The target was the SMc04008-like domain-containing protein.

Target sequence: MDDQTRLELEAAAFRTLRAHLMEKRADVQNIDMMNLAGFCRNCLSRWVQEAANARGIEMSKEDAREMFYGMPYDDWKAQNQTEASADQQAAFTKSFAENVGPKD

Starting nanobody, numbered sequentially along the chain: QVQLVESGGGLVQPRGSLRLSCAASGFDISRYGMSWYRQAPGKEREMVSTIFVSTGSTNYSDSVKGRFTISRDNAKNTVYLHMNSLKPEDTAVYYCNALGLLSLPWGQGTQVTVSS

Backbone model:
Amino acid sequence: MDDQTRLELEAAAFRTLRAHLMEKRADVQNIDMMNLAGFCRNCLSRWVQEAANARGIEMSKEDAREMFYGMPYDDWKAQNQTEASADQQAAFTKSFAENVGPKD
Amino acid sequence: QVQLVESGGGLVQPRGSLRLSCAASGFDISRYGMSWYRQAPGKEREMVSTIFVSTGSTNYSDSVKGRFTISRDNAKNTVYLHMNSLKPEDTAVYYCNALGLLSLPWGQGTQVTVSS
Repeated sequence: MDDQTRLELEAAAFRTLRAHLMEKRADVQNIDMMNLAGFCRNCLSRWVQEAANARGIEMSKEDAREMFYGMPYDDWKAQNQTEASADQQAAFTKSFAENVGPKD
Repeated sequence: QVQLVESGGGLVQPRGSLRLSCAASGFDISRYGMSWYRQAPGKEREMVSTIFVSTGSTNYSDSVKGRFTISRDNAKNTVYLHMNSLKPEDTAVYYCNALGLLSLPWGQGTQVTVSS
């Protein structure tokens, strides 16, 4: 296998990984990925940016995130955060029970 | 139905110029980064240029840097590729697409042929 073919295979695998994270499993939160595997979508975008910089291509953090997410990151975050996480909801429920209302 | 229609291709002499258009319908290009790609016979489709929403910046492959300019007109929901100093190696079918719409079907493309 020559070097060009190997690079093309690696790029194809990365495109599949990106599509999986952004389409099939868009429900998975970045914090959960970080806690499980030590990286998330933002890490992947940073690795693209770092590879670009190593090749002399200037790429901002915002543009690298847009390349990975397909839109500005803040817009993606807003579309994919609809309500508090289960942990945040549990924390709210516990706080409400402790500070405001009666318990059973 | 999301659709992209590329146009503006044709036969041109070396060092000539063309302007390609990519008219989008069914989605708002102002919300997505947009890219031009090209595919020569027997080769994989390659990215040529990207225009980002986040910063408004543009990016170009080394082979076209300094010769091609990507732009967009959000009011017309259209992306352009201005190609100058054309070379025979620029001969390809040119496609546009959105960065974040991974399931977006490719258009038919527009053929650019630079005579040798």

All structures and outcomes here were computed predictions, and none was tested at the bench.

The first step made three binder edits: Y32Q in CDR1, and F52L and S54Y in CDR2. Y32 had only brushed the target, F52 had rested against target D63, E66 and M67, and S54 had touched target E62 while hydrogen-bonding to E66. The modelled interface deteriorated sharply, and the edits were dropped. The binder could no longer be placed reliably. Tyrosine may have been too large to reproduce serine's short-range hydrogen bond, though no edit was isolated.

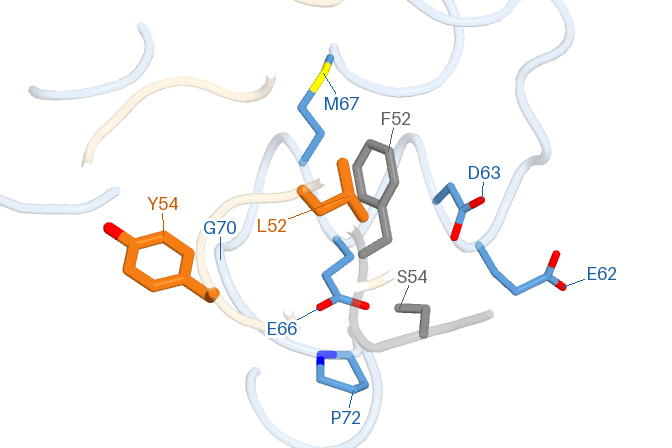
F52L and S54Y near target E62, D63, E66 and M67, with old side chains gray, new ones orange and target residues blue. Throughout, dashed lines are the polar contacts of just the one model drawn; the discussion ignores those that don't recur across predictions.

Again from the starting design, F52R was paired with S54Y, replacing the ring against target D63, E66 and M67 and the serine bonded to E66. The result was a severe deterioration of the modelled interface, with no dependable placement. Arginine might seem a natural partner for this acidic helix, but any attraction apparently failed to make up for the altered shapes at the two positions.

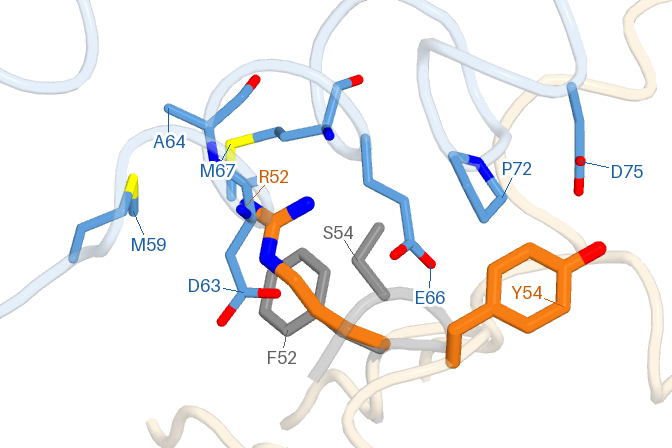
F52R and S54Y laid onto the earlier design's pose, near target D63, E66 and M67.

The next step combined F52V with V53L. Beside F52 and its contacts with the acidic helix, binder V53 had leaned on target P72 and bonded to target E66 through its backbone. The modelled interface deteriorated greatly. No trustworthy contacts remained to inspect, but both replacements were hydrophobic, which suggested that size and shape mattered here as well.

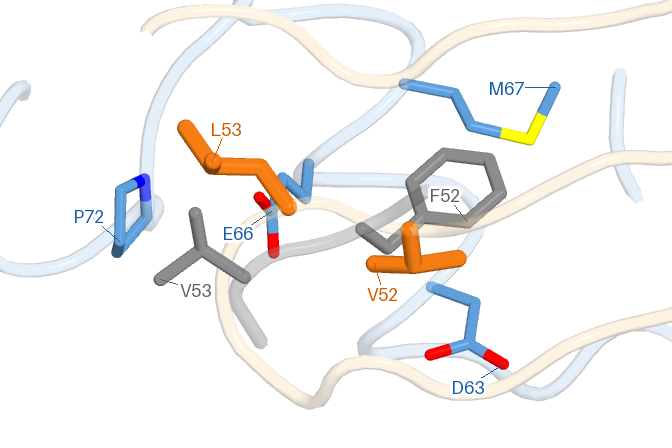
F52V and V53L beside target D63, E66, M67 and P72.

In CDR3, G100N and L102N were made together. G100 had formed a backbone-to-backbone hydrogen bond with target G70, and L102 had lain against target E23. The modelled interface improved, making this the best design so far. N100 only grazed target G70, while N102 kept the contact with E23. Binder Y32 now met target M71, and binder L99 met target M67. This added hydrophobic packing may have outweighed the lost bond, and asparagine may have suited a charged neighbour better than leucine did. Both edits were carried forward.

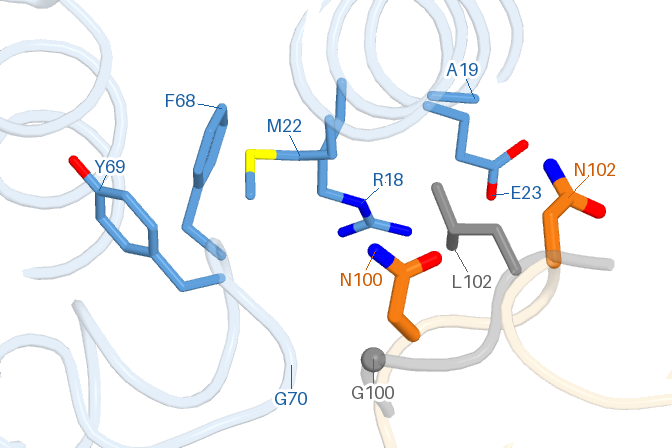
G100N and L102N with target M22, E23, F68, Y69 and G70.

On that background came T55Q in CDR2 and L99I in CDR3. T55 had touched and hydrogen-bonded to target D63, and L99 had contacted target E66 and M67. The modelled interface deteriorated, so neither edit was kept. Q55 bonded to target S60 instead, and I99 retained only M67, although binder N102 gained a backbone bond to target E23. Loosening the hold on target D63 and E66 probably cost more than the new bonds returned.

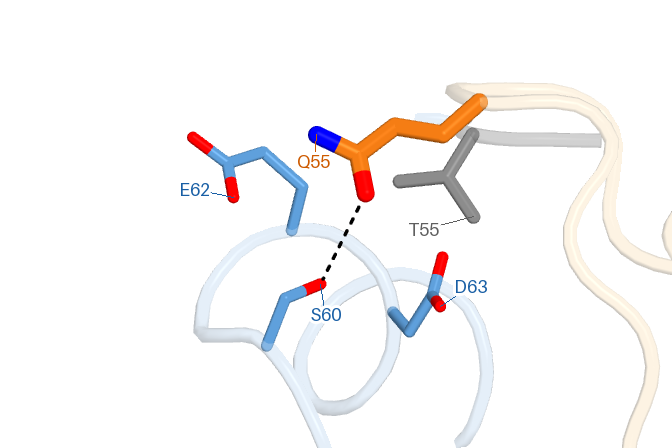
T55Q near target S60, E62 and D63.

The following step edited all three loops with G33D, S57A and N100V. The backbone of G33 had bonded to target E66, S57 had bonded to target D63, and N100 had lightly touched target G70. A large deterioration of the modelled interface followed, leaving the binder's position uncertain. Aspartate would have brought bulk and negative charge close to target E66, and alanine lacked serine's hydroxyl. Either could have contributed.

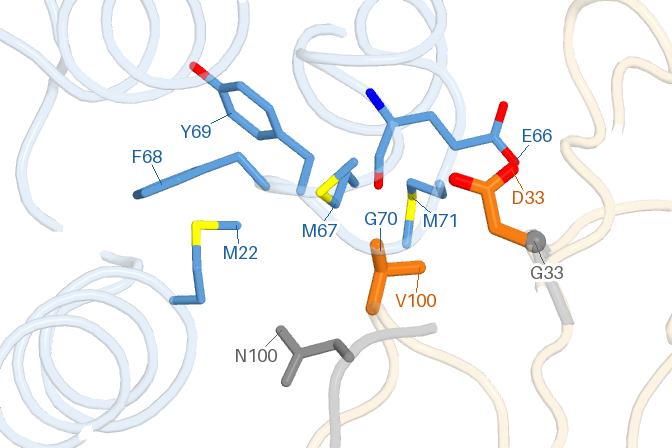
G33D and N100V laid onto the earlier design's pose, near target E66, M67, G70 and M71.

V53G, T55S and N100G each shortened a side chain, at residues that had contacted target P72 and E66, D63, and, faintly, G70, respectively. The modelled interface deteriorated steeply, and no convincing complex emerged. Serine kept a hydroxyl, and glycine had occupied position 100 at the start, so suspicion fell mainly on V53G, which removed a packing group and probably made CDR2 more flexible.

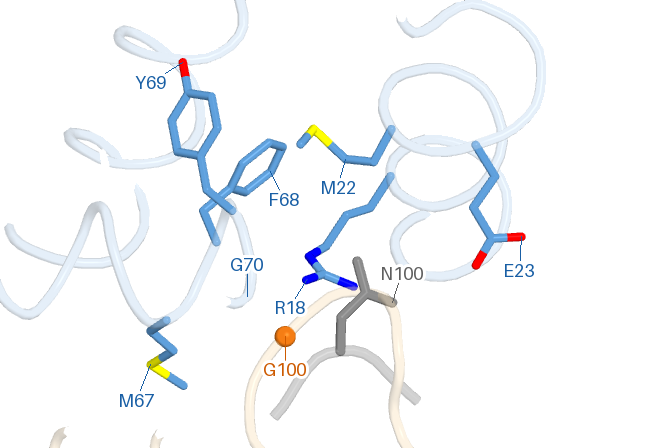
N100G near target F68, Y69 and G70.

Next, G33H and V53K replaced two residues whose backbones had bonded to target E66, the valine also touching target P72. Together they caused the modelled interface to deteriorate heavily, with no reliable docking. A backbone bond requires a close approach, and a histidine ring in place of glycine may have prevented it. Lysine may also have been a poor partner for the nonpolar proline.

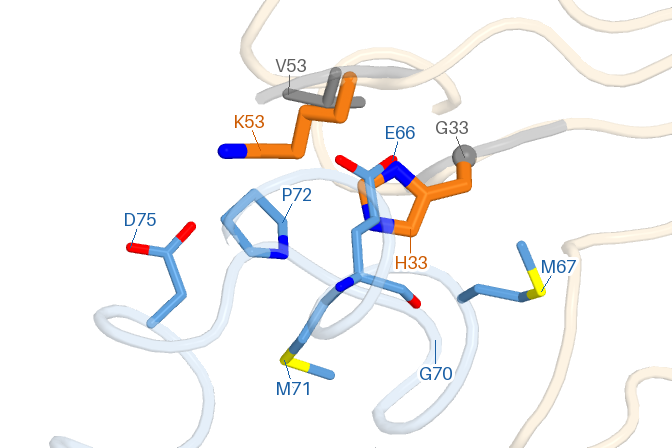
G33H and V53K laid onto the earlier design's pose, near target E66, G70, M71 and P72.

Another step made F52L, V53G and S57A, all in CDR2. In the best design so far, F52 lay against target D63 and E66, V53 engaged E66 and P72, and S57 bonded to D63. The modelled interface deteriorated by a wide margin, and the binder had no settled position. Trimming two packing side chains while deleting a hydroxyl plausibly removed too much of this loop's support.

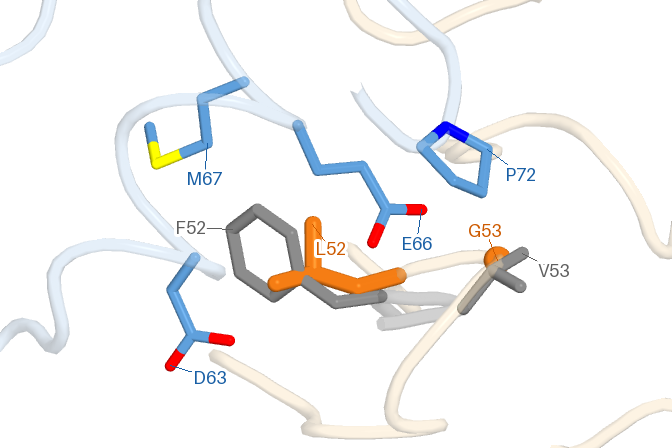
F52L and V53G with target D63, E66, M67 and P72.

F52L was then combined with T55S and the CDR3 edit S103T. F52 had contacted target D63 and E66, T55 had bonded to D63, and S103 had skimmed target E23. The modelled interface held about level, and the best design so far was retained. L52 contacted target D63, E66 and M67, S55 kept its hydrogen bond, and T103 stayed peripheral. Backbone bonds also appeared from binder G33 to target G70 and from binder N102 to target E23. Leucine at 52 and serine at 55 thus seemed tolerable, pointing to their companion edits in the earlier losses.

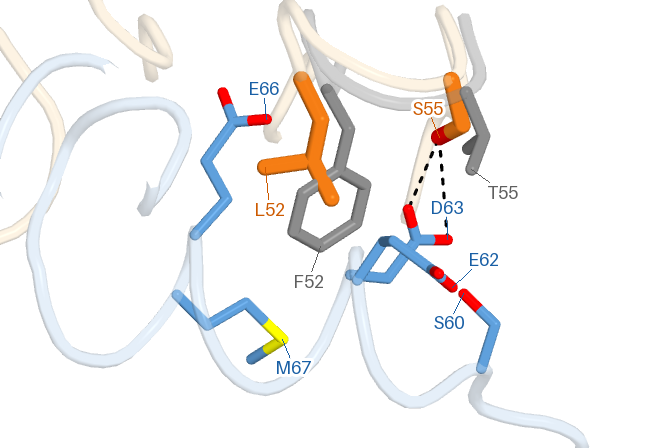
F52L and T55S beside target E62, D63, E66 and M67.

G33N and S57A came next, at the glycine bonded to target E66 and the serine bonded to target D63. The modelled interface deteriorated drastically, and the complex could not be predicted with assurance. Asparagine is neutral, so charge repulsion could not account for every loss involving position 33. Crowding was a better common explanation, although the missing hydroxyl at binder position 57 clouded the comparison.

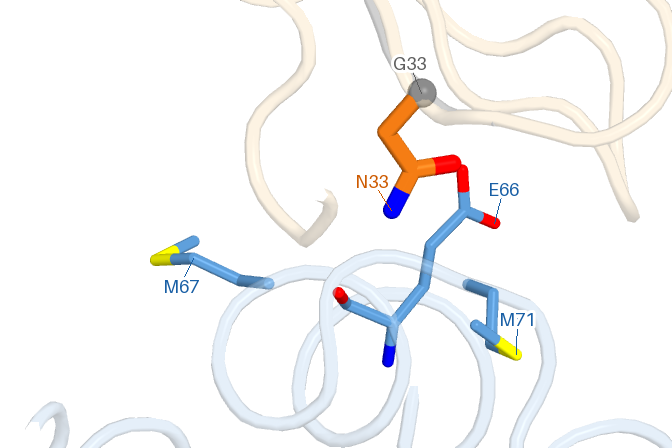
G33N laid onto the earlier design's pose, near target E66, M67 and M71.

The next step brought D28T in CDR1 together with N102Y and L104G in CDR3. N102 had rested on target E23, whereas D28 and L104 had made no lasting target contact. The modelled interface improved greatly, and all three edits entered the best design so far. Y102 lay against target R18, A19, M22, E23 and F68 and hydrogen-bonded to the backbone of F68, Y69 and G70. Binder G33, L99 and N100 also gained contacts with target G70, while L99 left M67.

Tyrosine seemed well suited to this site, offering a broad ring to the helices and a hydroxyl to the nearby backbone. T28 and G104 still made no lasting contact, but they might have helped through charge or loop shape, so the gain could not be assigned to tyrosine alone.

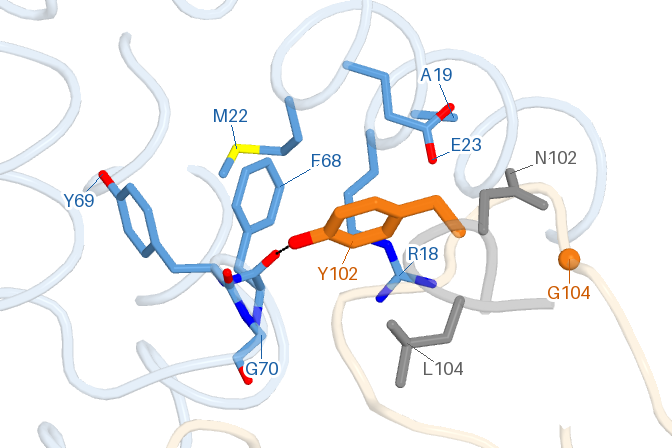
N102Y and L104G with target R18, A19, M22, E23, F68, Y69 and G70.

From this design, S54R was tried with L101Y in CDR3. S54 had touched target E62 and bonded to E66 through both backbone and side chain, while L101 had just reached target E23. The modelled interface deteriorated sharply. R54 formed a salt bridge with target E62 and touched P72, but kept only the backbone bond to E66. Y101 found no stable contact, and binder Y102 lost its bond to target G70. An exposed salt bridge often contributes little, and this one may not have repaid the lost hydrogen bonds.

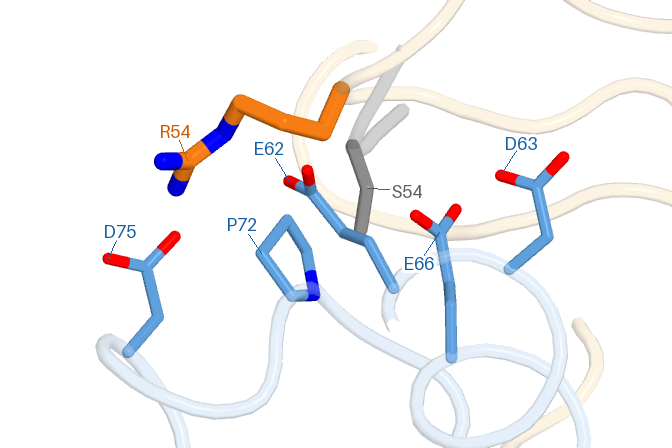
S54R near target E62, E66 and P72.

Y32H, T55A and Y102P followed. Y32 had leaned on target M71, T55 had bonded to target D63, and Y102 had filled the site around target M22 and F68. There was a major deterioration in the modelled interface. H32 made only glancing contacts, A55 made none that persisted, and P102 reached just target A19 and E23. Binder G33 also lost its bond to target E66. New contacts, including a salt bridge from binder R31 to target D75, apparently could not replace the lost ring packing and hydrogen bonds.

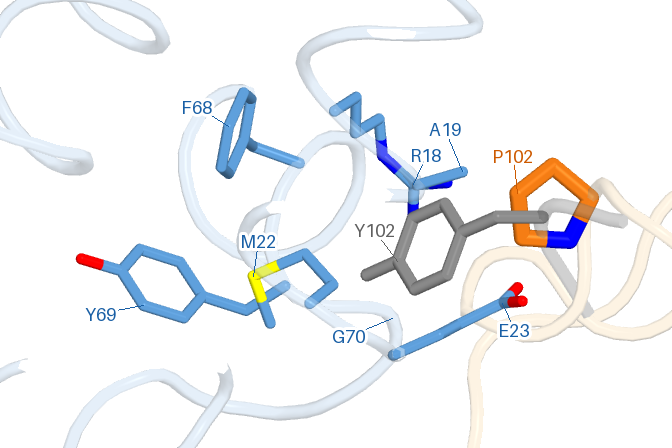
Y102P with target R18, A19, M22, E23 and F68.

Another step combined R31H and Y32L in CDR1 with I51T in CDR2. R31 had brushed target G70, M71, P72 and Q79, Y32 had rested on M71, and I51 had scarcely reached E66. The modelled interface deteriorated. Local contacts changed little, with L32 still on target M71 and the other two still marginal, so they did not explain the result. Binder L99 lost target E66 and Y102 lost its bond to target G70, perhaps reflecting a small shift in how the binder sat.

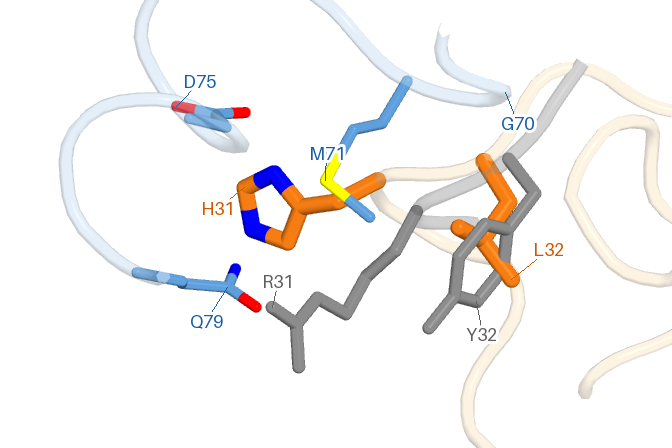
R31H and Y32L near target G70, M71, D75 and Q79.

Y32T, G33Y and Y102Q were then made together. Y32 had contacted target M71, G33 had made backbone bonds to target E66 and G70, and Y102 had spanned the patch around target M22 and F68. The modelled interface deteriorated severely, yielding no credible arrangement. A ring at position 33 probably crowded the target, while glutamine at 102 offered polar groups without tyrosine's flat surface.

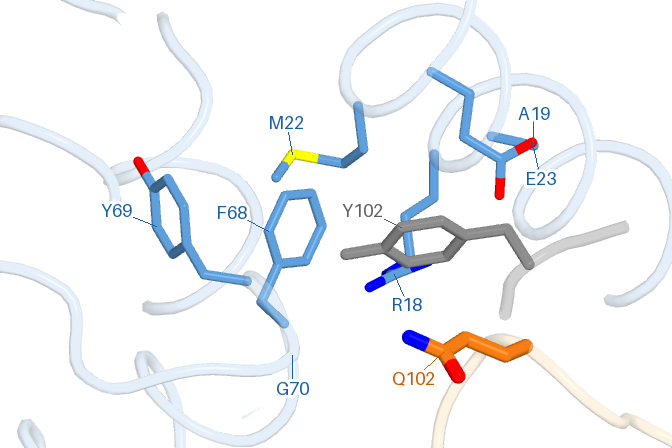
Y102Q beside target R18, M22, E23, F68 and G70.

F52L, S54Y and L99I altered three neighbours of target E66. F52 had also touched target D63 and M67, S54 had touched E62, and L99 had touched G70. The modelled interface deteriorated greatly, and the binder's placement became unreliable. Every design containing S54Y had behaved this way, whereas F52L had once been tolerated, making bulk at position 54 the likeliest cause.

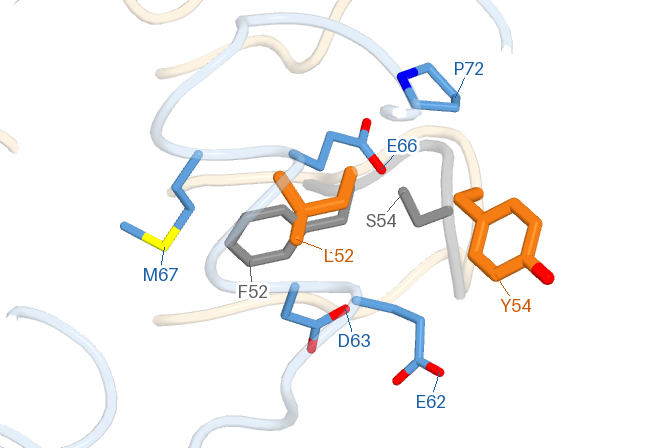
F52L and S54Y with target E62, D63, E66, M67 and P72.

The best design overall carried D28T, G100N, L102Y and L104G relative to the start. Its modelled interface was greatly improved, though predicted with only moderate confidence.

Final sequence: QVQLVESGGGLVQPRGSLRLSCAASGFTISRYGMSWYRQAPGKEREMVSTIFVSTGSTNYSDSVKGRFTISRDNAKNTVYLHMNSLKPEDTAVYYCNALNLYSGPWGQGTQVTVSS

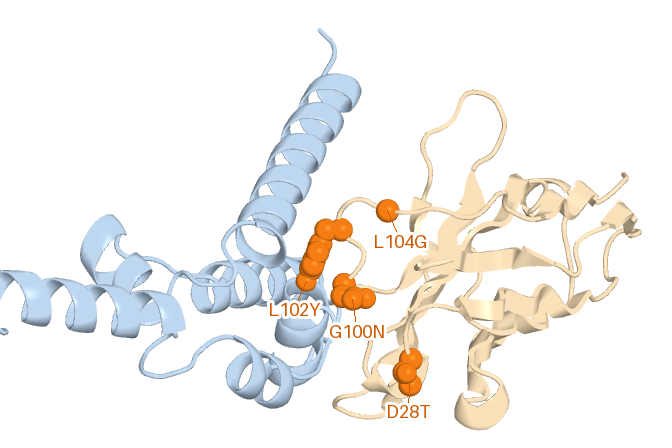
The whole final complex, with the target pale blue, the binder pale orange and side chains that differ from the start as orange spheres.

Taken together, the predictions favored a binder that held two neighbouring patches. At one, tyrosine at binder position 102 covered target R18, A19, M22, E23 and F68 and bonded to the backbone from F68 to G70. At the other, small hydroxyl-bearing residues at binder positions 54, 55 and 57 bonded to target E66 and D63, supported by phenylalanine or leucine at 52 and by valine at 53 against target P72. Between them, binder G33 allowed close backbone contact with target E66 and G70, binder Y32 covered target M71, and binder L99 and N100 rested on target G70.

The predictions disfavored designs that added a side chain at 33, enlarged 54, replaced the valine at 53, removed the hydroxyl at 55 or 57, or gave up the tyrosine at 102. Adding positive charge to CDR2 did not rescue any design, despite the acidic surface opposite. Because edits always came in groups, these preferences remained inferences, but they pointed toward close fit and well-placed hydrogen bonds over simple charge matching.